Nanobody edits against a DUF3572 domain-containing protein

An arginine, long and positively charged, stands beside a largely hydrophobic stretch of helical surface on the target, a DUF3572 domain-containing protein from Hyphomicrobiales. The binder is a nanobody. Structures and outcomes are computed, not measured, with each effect drawn from comparing predicted interfaces.

Target: MIRQTQEQADPEMVAITALAFIAADPERLERFLLLTGTQPETIRLGARQPGFLSGVMQQVVGWEPWLLEFAAYAEMAPADVVRAADRLAAET

Starting nanobody: QVQLVESGGGSVQAGGSLRLSCAASGYTYSVAVMGWFRQAPGKEREGVAALLILFDLTYYADSVKGRFTVSLDNAKNTVYLQMNSLKPEDTALYYCAAAERFTVYRLDEKQFQYWGQGTQVTVSA

Here is the predicted structure of the unmutated complex.
Amino acid sequence: MIRQTQEQADPEMVAITALAFIAADPERLERFLLLTGTQPETIRLGARQPGFLSGVMQQVVGWEPWLLEFAAYAEMAPADVVRAADRLAAET
Amino acid sequence: QVQLVESGGGSVQAGGSLRLSCAASGYTYSVAVMGWFRQAPGKEREGVAALLILFDLTYYADSVKGRFTVSLDNAKNTVYLQMNSLKPEDTALYYCAAAERFTVYRLDEKQFQYWGQGTQVTVSA
Repeated sequence: MIRQTQEQADPEMVAITALAFIAADPERLERFLLLTGTQPETIRLGARQPGFLSGVMQQVVGWEPWLLEFAAYAEMAPADVVRAADRLAAET
Repeated sequence: QVQLVESGGGSVQAGGSLRLSCAASGYTYSVAVMGWFRQAPGKEREGVAALLILFDLTYYADSVKGRFTVSLDNAKNTVYLQMNSLKPEDTALYYCAAAERFTVYRLDEKQFQYWGQGTQVTVSA
């Protein structure tokens, strides 16, 4: 695991990683599509859109089971995931 | 479980072009990210480019942006690095790398699990 002191994780990369985490599991993907109204065919384009990516992070940080599972998937502390979400929201 | 073999290195004059290839074999379906790294003599290895396969997203170091292009041929399990407008400072040993999960620390070599042996690129003034 890379230490926080080397560099901060790029919030956009964290969000893209979170989208991959959701897309890899049919139940997570179905929940995401339902809750956000996102059409499946637009997900790849969404990975290039900071506003969409901020929405992805909102879904992850807004539900503790996803936050903890994603933090483990990404090898990040949950607090660092939340900070990345906050930064991405501020930059969008 | 994933083996990577680079090819396509060589010598070229400044302003020239080269295309590097990285052939992947083994459990390639587990690979989420392909990356290119380089190490010049006396310097630390640095990230050059990455391809996030699922979303077909590419990332480049600022020093190569606009000059280098990464692409994937799924039928051949081969990633390419097209290097145009080469400069003497691009001279380095170029490595292909692969990661099984998306890297949250863009172009950080510690996030990559599989590495090739490297191919030398030399750019003459």

Numbering is sequential along each chain, without antibody conventions. Each mutant is made from the best design so far and compared with it. Edited residues belong to the binder, and the residues they touch belong to the target.

Problem. Phe55 in CDR2 packs against Ile16, Leu19, Ala20 and Ala47, with a backbone hydrogen bond to Arg48. Is F55I predicted to be good or bad for binding?

Solution. Very bad. No reliable complex emerges. Isoleucine is hydrophobic too, but probably cannot cover this patch as the flat ring does.

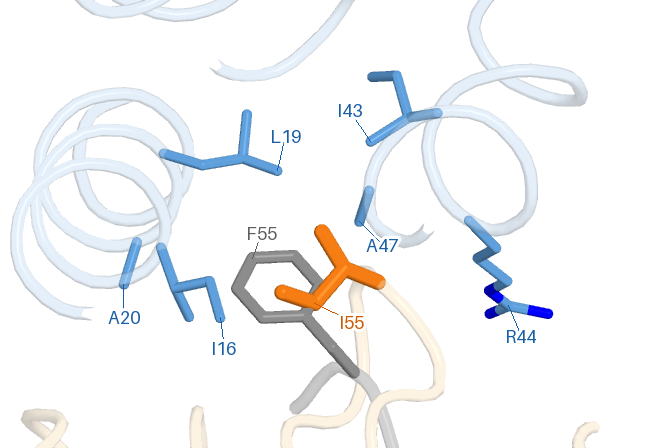
F55I near target Ile16, Leu19, Ala20 and Ala47, with the old side chain gray, the new orange and target residues blue. Dashes in these pictures mark polar contacts in a single prediction; the description keeps to bonds found in a majority of the models.

Problem. In CDR3, Thr103 grazes Met13 and Thr17, while Arg106 salt-bridges Asp10 and rests on Met13. Label T103P+R106P as a predicted gain, loss or neutral change.

Solution. Gain, and both edits are kept. The salt bridge goes and binder Phe102 and Val104 lose some packing, but Pro106 still meets Met13 and Phe102 gains a backbone hydrogen bond to Tyr73. The prolines may stiffen the loop favorably.

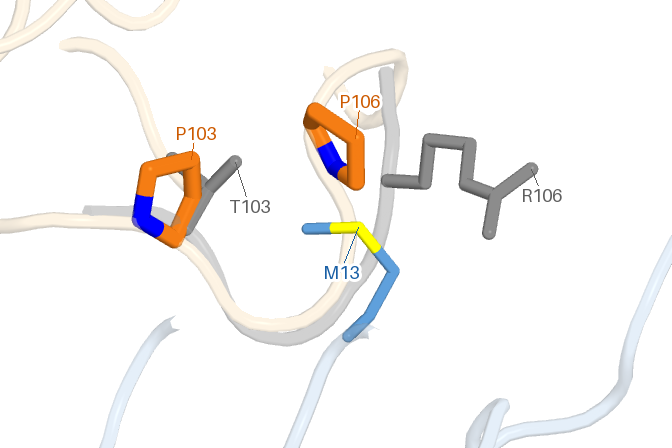
T103P+R106P beside target Met13.

Problem. Phe55 covers the hydrophobic patch, and Tyr105 in CDR3 touches Gln6 and Ala9, hydrogen-bonding to Gln6's backbone. Does F55W+Y105L reduce predicted binding?

Solution. Yes, sharply. The binder finds no dependable placement. Tryptophan may be too bulky, though Y105L could contribute.

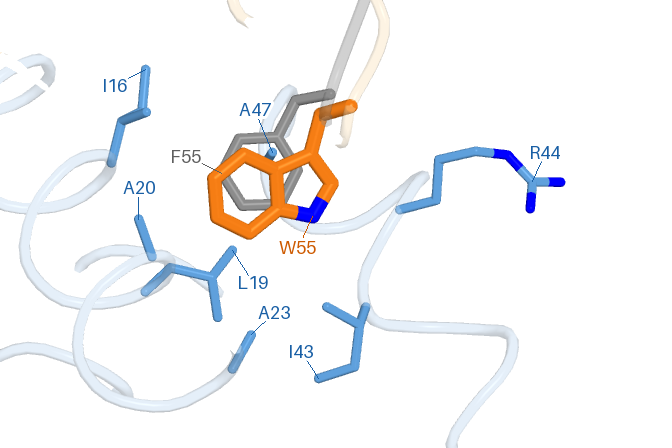
F55W near target Ile16, Leu19 and Ala20.

Problem. Leu54 in CDR2 makes a backbone hydrogen bond to Arg44. Would L54F strengthen the modelled grip?

Solution. No, it stays roughly where it was, and the edit is set aside. The ring adds packing on Arg44 and binder Val104 reaches Ala74, but Phe102 loses its bond to Tyr73, perhaps cancelling the benefit.

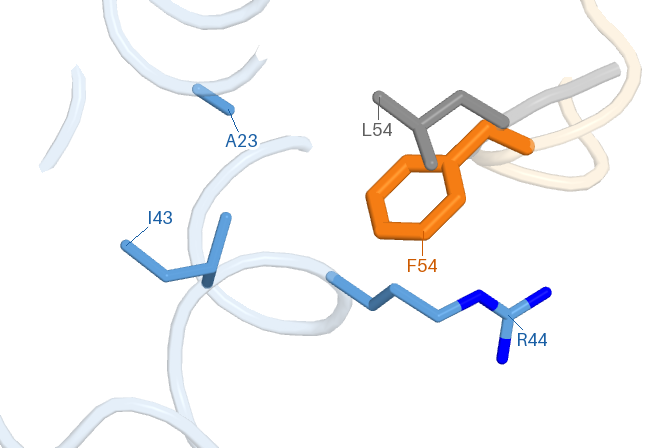
L54F near target Ile43 and Arg44.

Problem. Phe55 lies against Ile16, Leu19, Ala20 and Ala47. Would F55Q be expected to hurt the grip?

Solution. Yes, severely. The model cannot place the binder with confidence. A polar amide probably suits these nonpolar neighbors poorly.

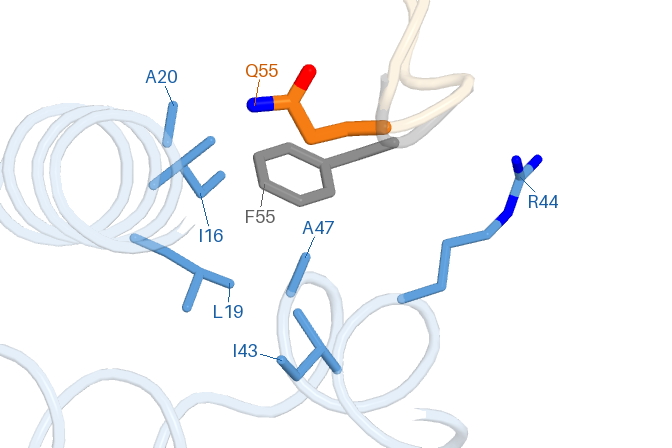
F55Q near target Ile16, Leu19 and Ala20.

Problem. Beside Phe55 and its patch, Leu57 packs on Ile16 and Arg48, while Tyr105 touches Gln6 and Ala9. Is predicted binding impaired by F55P+L57D+Y105N?

Solution. Yes, badly. No convincing complex forms. Stripping so much hydrophobic surface is a likely cause.

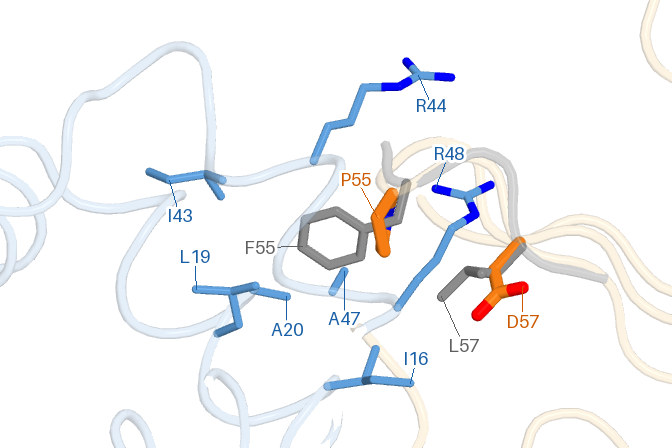
F55P and L57D near target Ile16 and Arg48.

Problem. Phe55 and Leu57 share Ile16. In CDR3, Arg101 packs on Tyr73, hydrogen-bonds to its backbone and salt-bridges Glu75. Good or bad for predicted binding: F55V+L57S+R101L?

Solution. Very bad. The binder's position becomes uncertain. Smaller CDR2 side chains probably uncover the patch, and leucine cannot form a salt bridge.

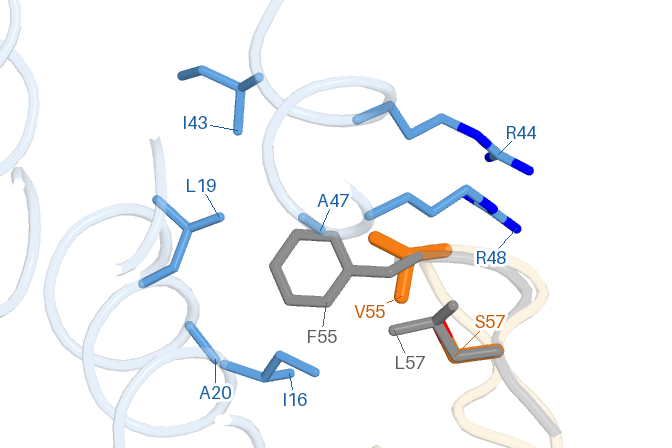
F55V and L57S near target Ile16, Ala47 and Arg48.

Problem. Asp56 in CDR2 makes a backbone hydrogen bond to Arg48, Leu57 touches Ile16 and Arg48, and Tyr105 meets Gln6 and Ala9. Label D56R+L57F+Y105G as a predicted gain, loss or neutral change.

Solution. A large loss, without a trustworthy structure. Arg56 might repel target Arg48, but the edits' effects cannot be separated.

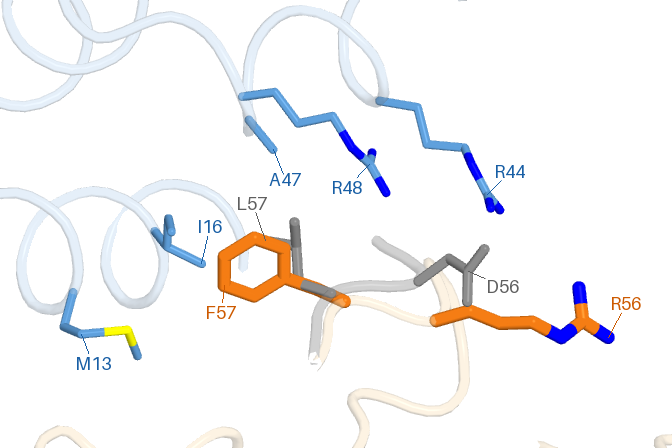
D56R and L57F near target Ile16 and Arg48.

Problem. Phe102 in CDR3 packs on Thr17 and Ala20, with a backbone hydrogen bond to Tyr73. Does F102V reduce predicted binding?

Solution. No, it increases it greatly, and the edit is kept. Val102 retains only Ala20, and binder Arg101 loses its salt bridge to Glu75, so the contacts do not explain the gain. A smaller side chain may let the loop settle better.

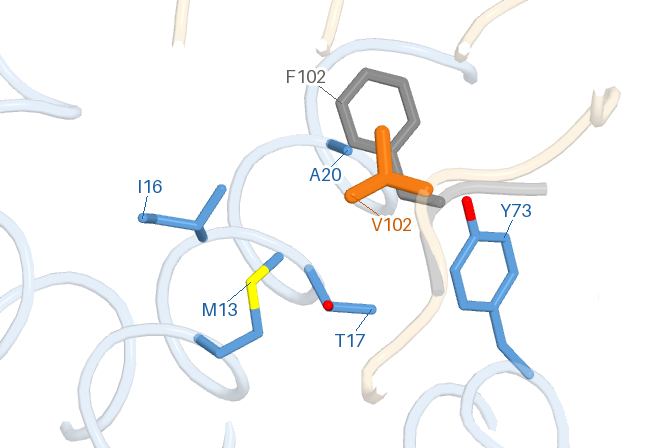
F102V near target Thr17, Ala20 and Tyr73.

Problem. Leu54 has its backbone bond to Arg44, while Glu109 and Gln111 in CDR3 make no lasting contact. Would L54F+E109P+Q111K strengthen the modelled grip?

Solution. Yes, and all three are kept. Phe54 packs on Arg44, Lys111 salt-bridges Glu75, binder Val104 regains Val14, and Pro109 stays clear of the target. L54F alone was neutral earlier, so the new charge pair may matter, though nothing isolates it.

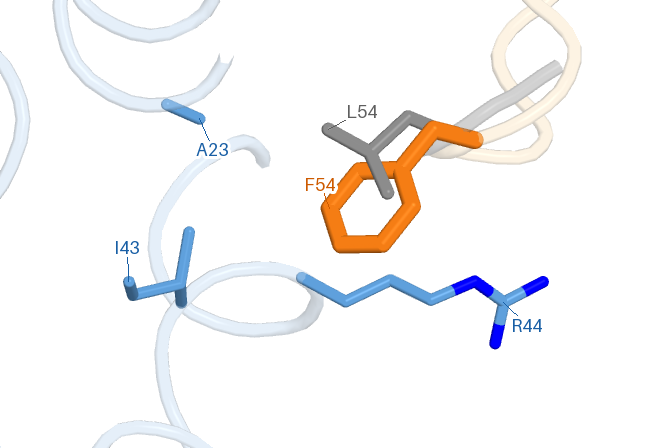
L54F near target Ala23 and Arg44.

Problem. Phe55 covers its patch, Leu57 touches Ile16 and Arg48, and Pro103 makes a backbone hydrogen bond to Thr17. Would F55L+L57Q+P103L be expected to hurt the grip?

Solution. Yes, greatly. Leu55 holds only Leu19, Gln57 merely brushes the target, and Leu103 trades Thr17 for Ala74. Binder Phe54 shifts from Arg44 toward Ala23. Thinner CDR2 packing is a plausible cause.

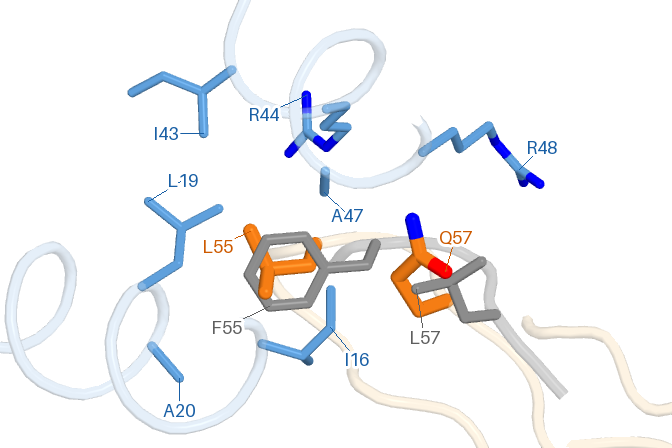
F55L and L57Q near target Ile16, Leu19 and Arg48.

Problem. Leu52 in CDR2 skims Met13 and Ile16, and Asp56 bonds to Arg48. Is predicted binding impaired by L52I+D56H?

Solution. No, it is preserved, though the edits are not adopted. The contacts persist, likely because isoleucine resembles leucine and the bond at 56 involves the backbone.

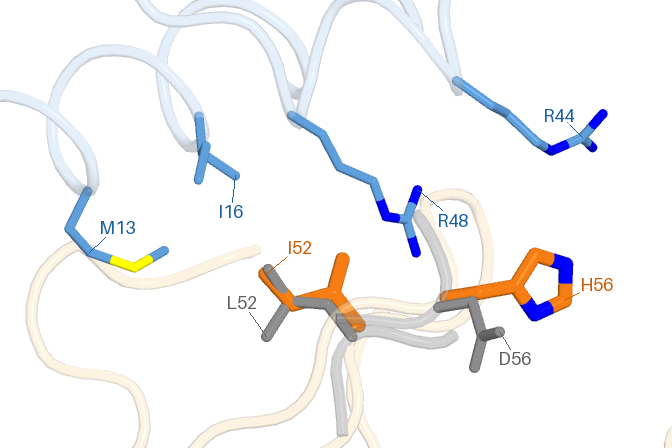
L52I+D56H near target Met13, Ile16 and Arg48.

Problem. Arg101 now simply packs on Tyr73. Good or bad for predicted binding: R101K?

Solution. Neither, and arginine stays. Lysine, also long and positive, makes the same contact.

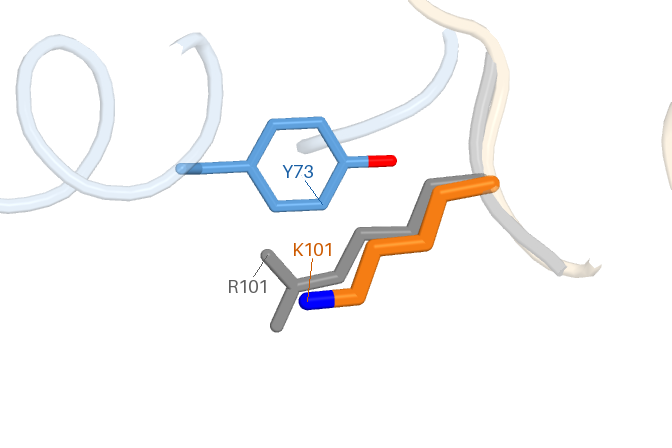
R101K beside target Tyr73.

Problem. Phe55 sits on its patch, and Arg101 on Tyr73. Label F55Y+R101V as a predicted gain, loss or neutral change.

Solution. Loss. Tyr55 keeps Leu19, Ala47 and the Arg48 bond but loses Ile16 and Ala20, while Val101 still touches Tyr73. The hydroxyl may displace the ring, and the missing charge could also count.

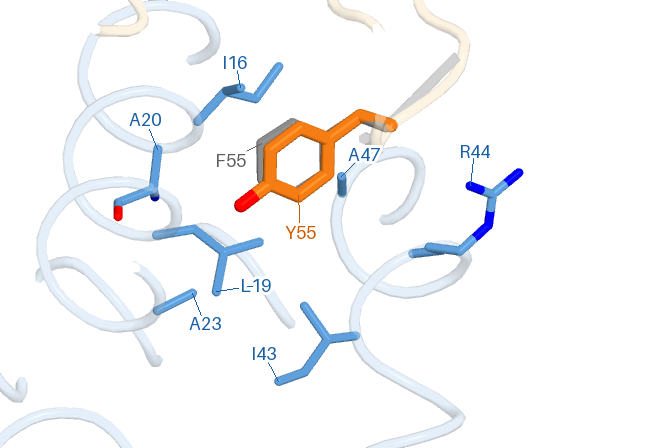
F55Y near target Ile16, Leu19, Ala20 and Ala47.

Problem. Leu52 skims Met13 and Ile16, Phe54 rests on Arg44, and Tyr105 packs on Ala9 and hydrogen-bonds to its backbone. Does L52K+F54W+Y105V reduce predicted binding?

Solution. Yes, drastically. No credible arrangement emerges. A charge beside Met13 and Ile16 is one possible cause.

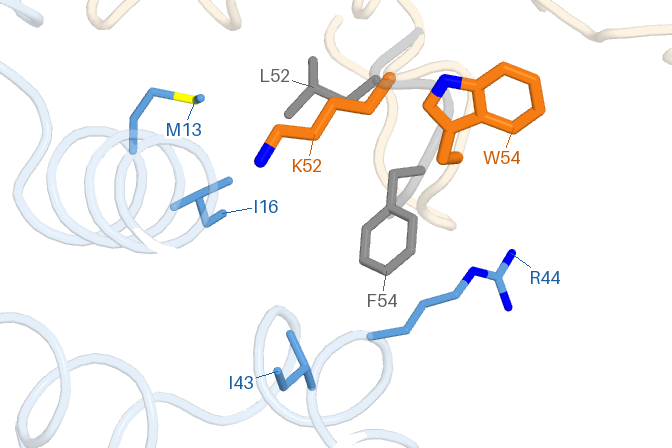
L52K and F54W near target Met13, Ile16 and Arg44.

Problem. Arg101 touches Tyr73, and Val104 in CDR3 packs on Val14 and Thr17. Would R101E+V104I strengthen the modelled grip?

Solution. No, it weakens it. Glu101 keeps Tyr73, and Ile104 exchanges Val14 for Met76. A negative charge near target Glu75 may be unwelcome, or isoleucine may fit less well.

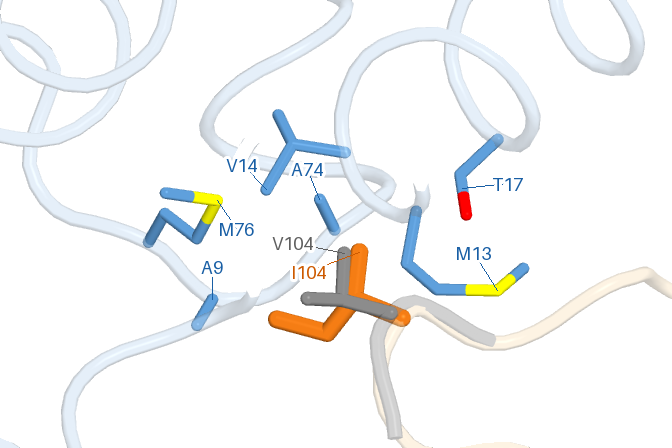
V104I near target Val14, Thr17 and Met76.

Problem. Ala32 in CDR1 has no persistent contact, Arg101 touches Tyr73, and Tyr105 holds Ala9. Would A32G+R101K+Y105S be expected to hurt the grip?

Solution. Yes. Ser105 lets go of the target, while Lys101 keeps Tyr73. R101K alone was neutral, so the lost tyrosine is the likelier cause, though Gly32 could loosen CDR1.

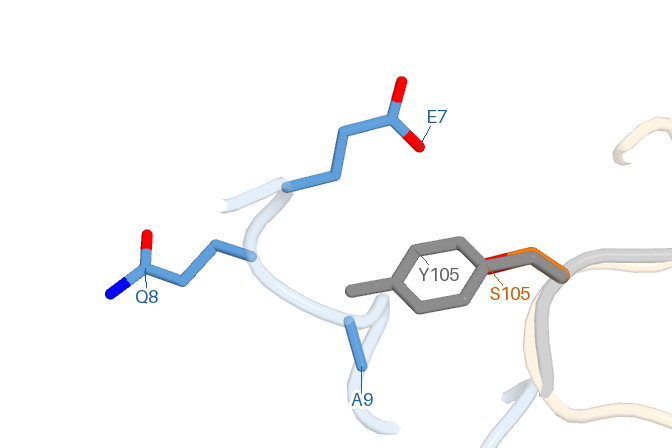
Y105S near target Gln8 and Ala9.

Problem. Leu52 lies lightly against Met13 and Ile16. Is predicted binding impaired by L52H?

Solution. Yes, heavily. His52 makes no stable contact. Losing so light a touch hardly explains this; an aliphatic side chain here may support the binder's own loops.

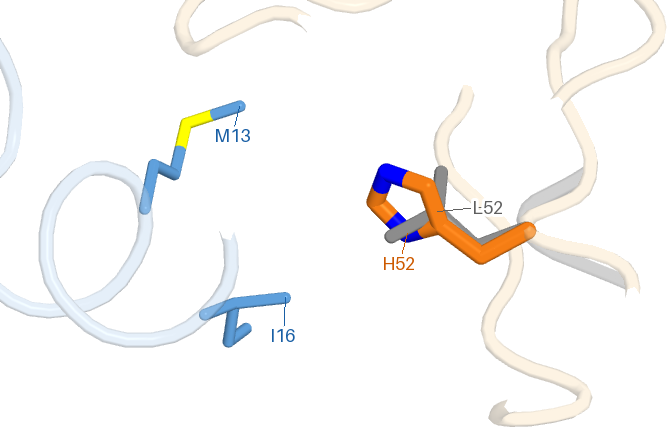
L52H near target Met13 and Ile16.

Problem. Phe54 rests on Arg44, Phe55 on its patch, and Val104 on Val14 and Thr17. Good or bad for predicted binding: F54Y+F55M+V104Y?

Solution. Very bad. Tyr54 moves its packing to Ala23, Met55 preserves the old contacts, and Tyr104 spreads across Ala9, Met13, Val14, Ala74 and Met76. These extensive contacts do not explain the loss, though the large tyrosine may strain CDR3.

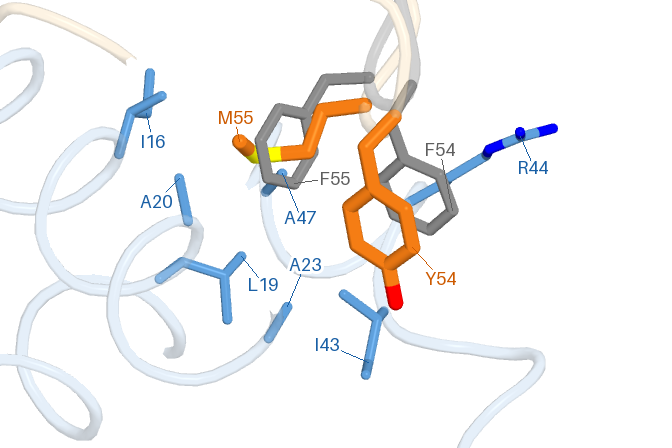
F54Y and F55M near target Leu19, Ala23 and Arg44.

The best design overall carries L54F+F102V+T103P+R106P+E109P+Q111K. It has a confidently modelled interface and is predicted to bind far better than the start.

Final nanobody: QVQLVESGGGSVQAGGSLRLSCAASGYTYSVAVMGWFRQAPGKEREGVAALLIFFDLTYYADSVKGRFTVSLDNAKNTVYLQMNSLKPEDTALYYCAAAERVPVYPLDPKKFQYWGQGTQVTVSA

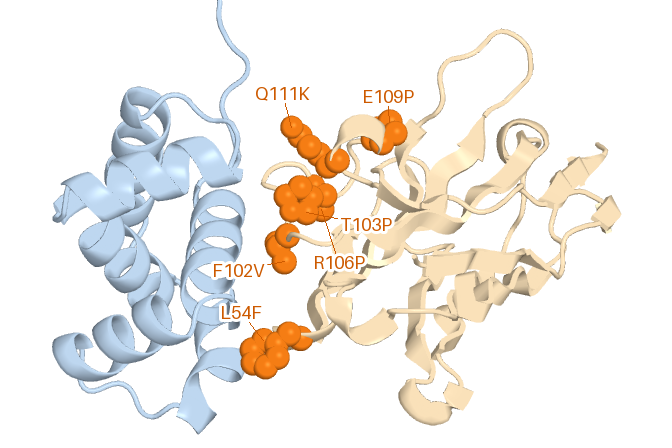
The final complex, with the target pale blue, the binder pale orange and side chains that differ from the start as orange spheres.

The predictions favor phenylalanine at binder position 55, covering target Ile16, Leu19, Ala20 and Ala47. Isoleucine and glutamine each fare far worse alone, and every combination that replaces the ring also loses. Around it they favor an aliphatic residue at 52, Leu57 against target Ile16 and Arg48, and backbone bonds from binder 54 and 56 to target Arg44 and Arg48.

In CDR3 they favor compact side chains: Val102 on target Ala20, Val104 on Val14 and Thr17, and prolines at 103 and 106, tested only as a pair. Binder Tyr105 holds target Ala9, arginine or lysine serves at 101 beside target Tyr73, and binder Lys111 complements target Glu75. The predictions discourage histidine at 52 and phenylalanine at 102 and, less certainly, polar residues at 57, bulk at 104, a negative charge at 101 and shrinking Tyr105.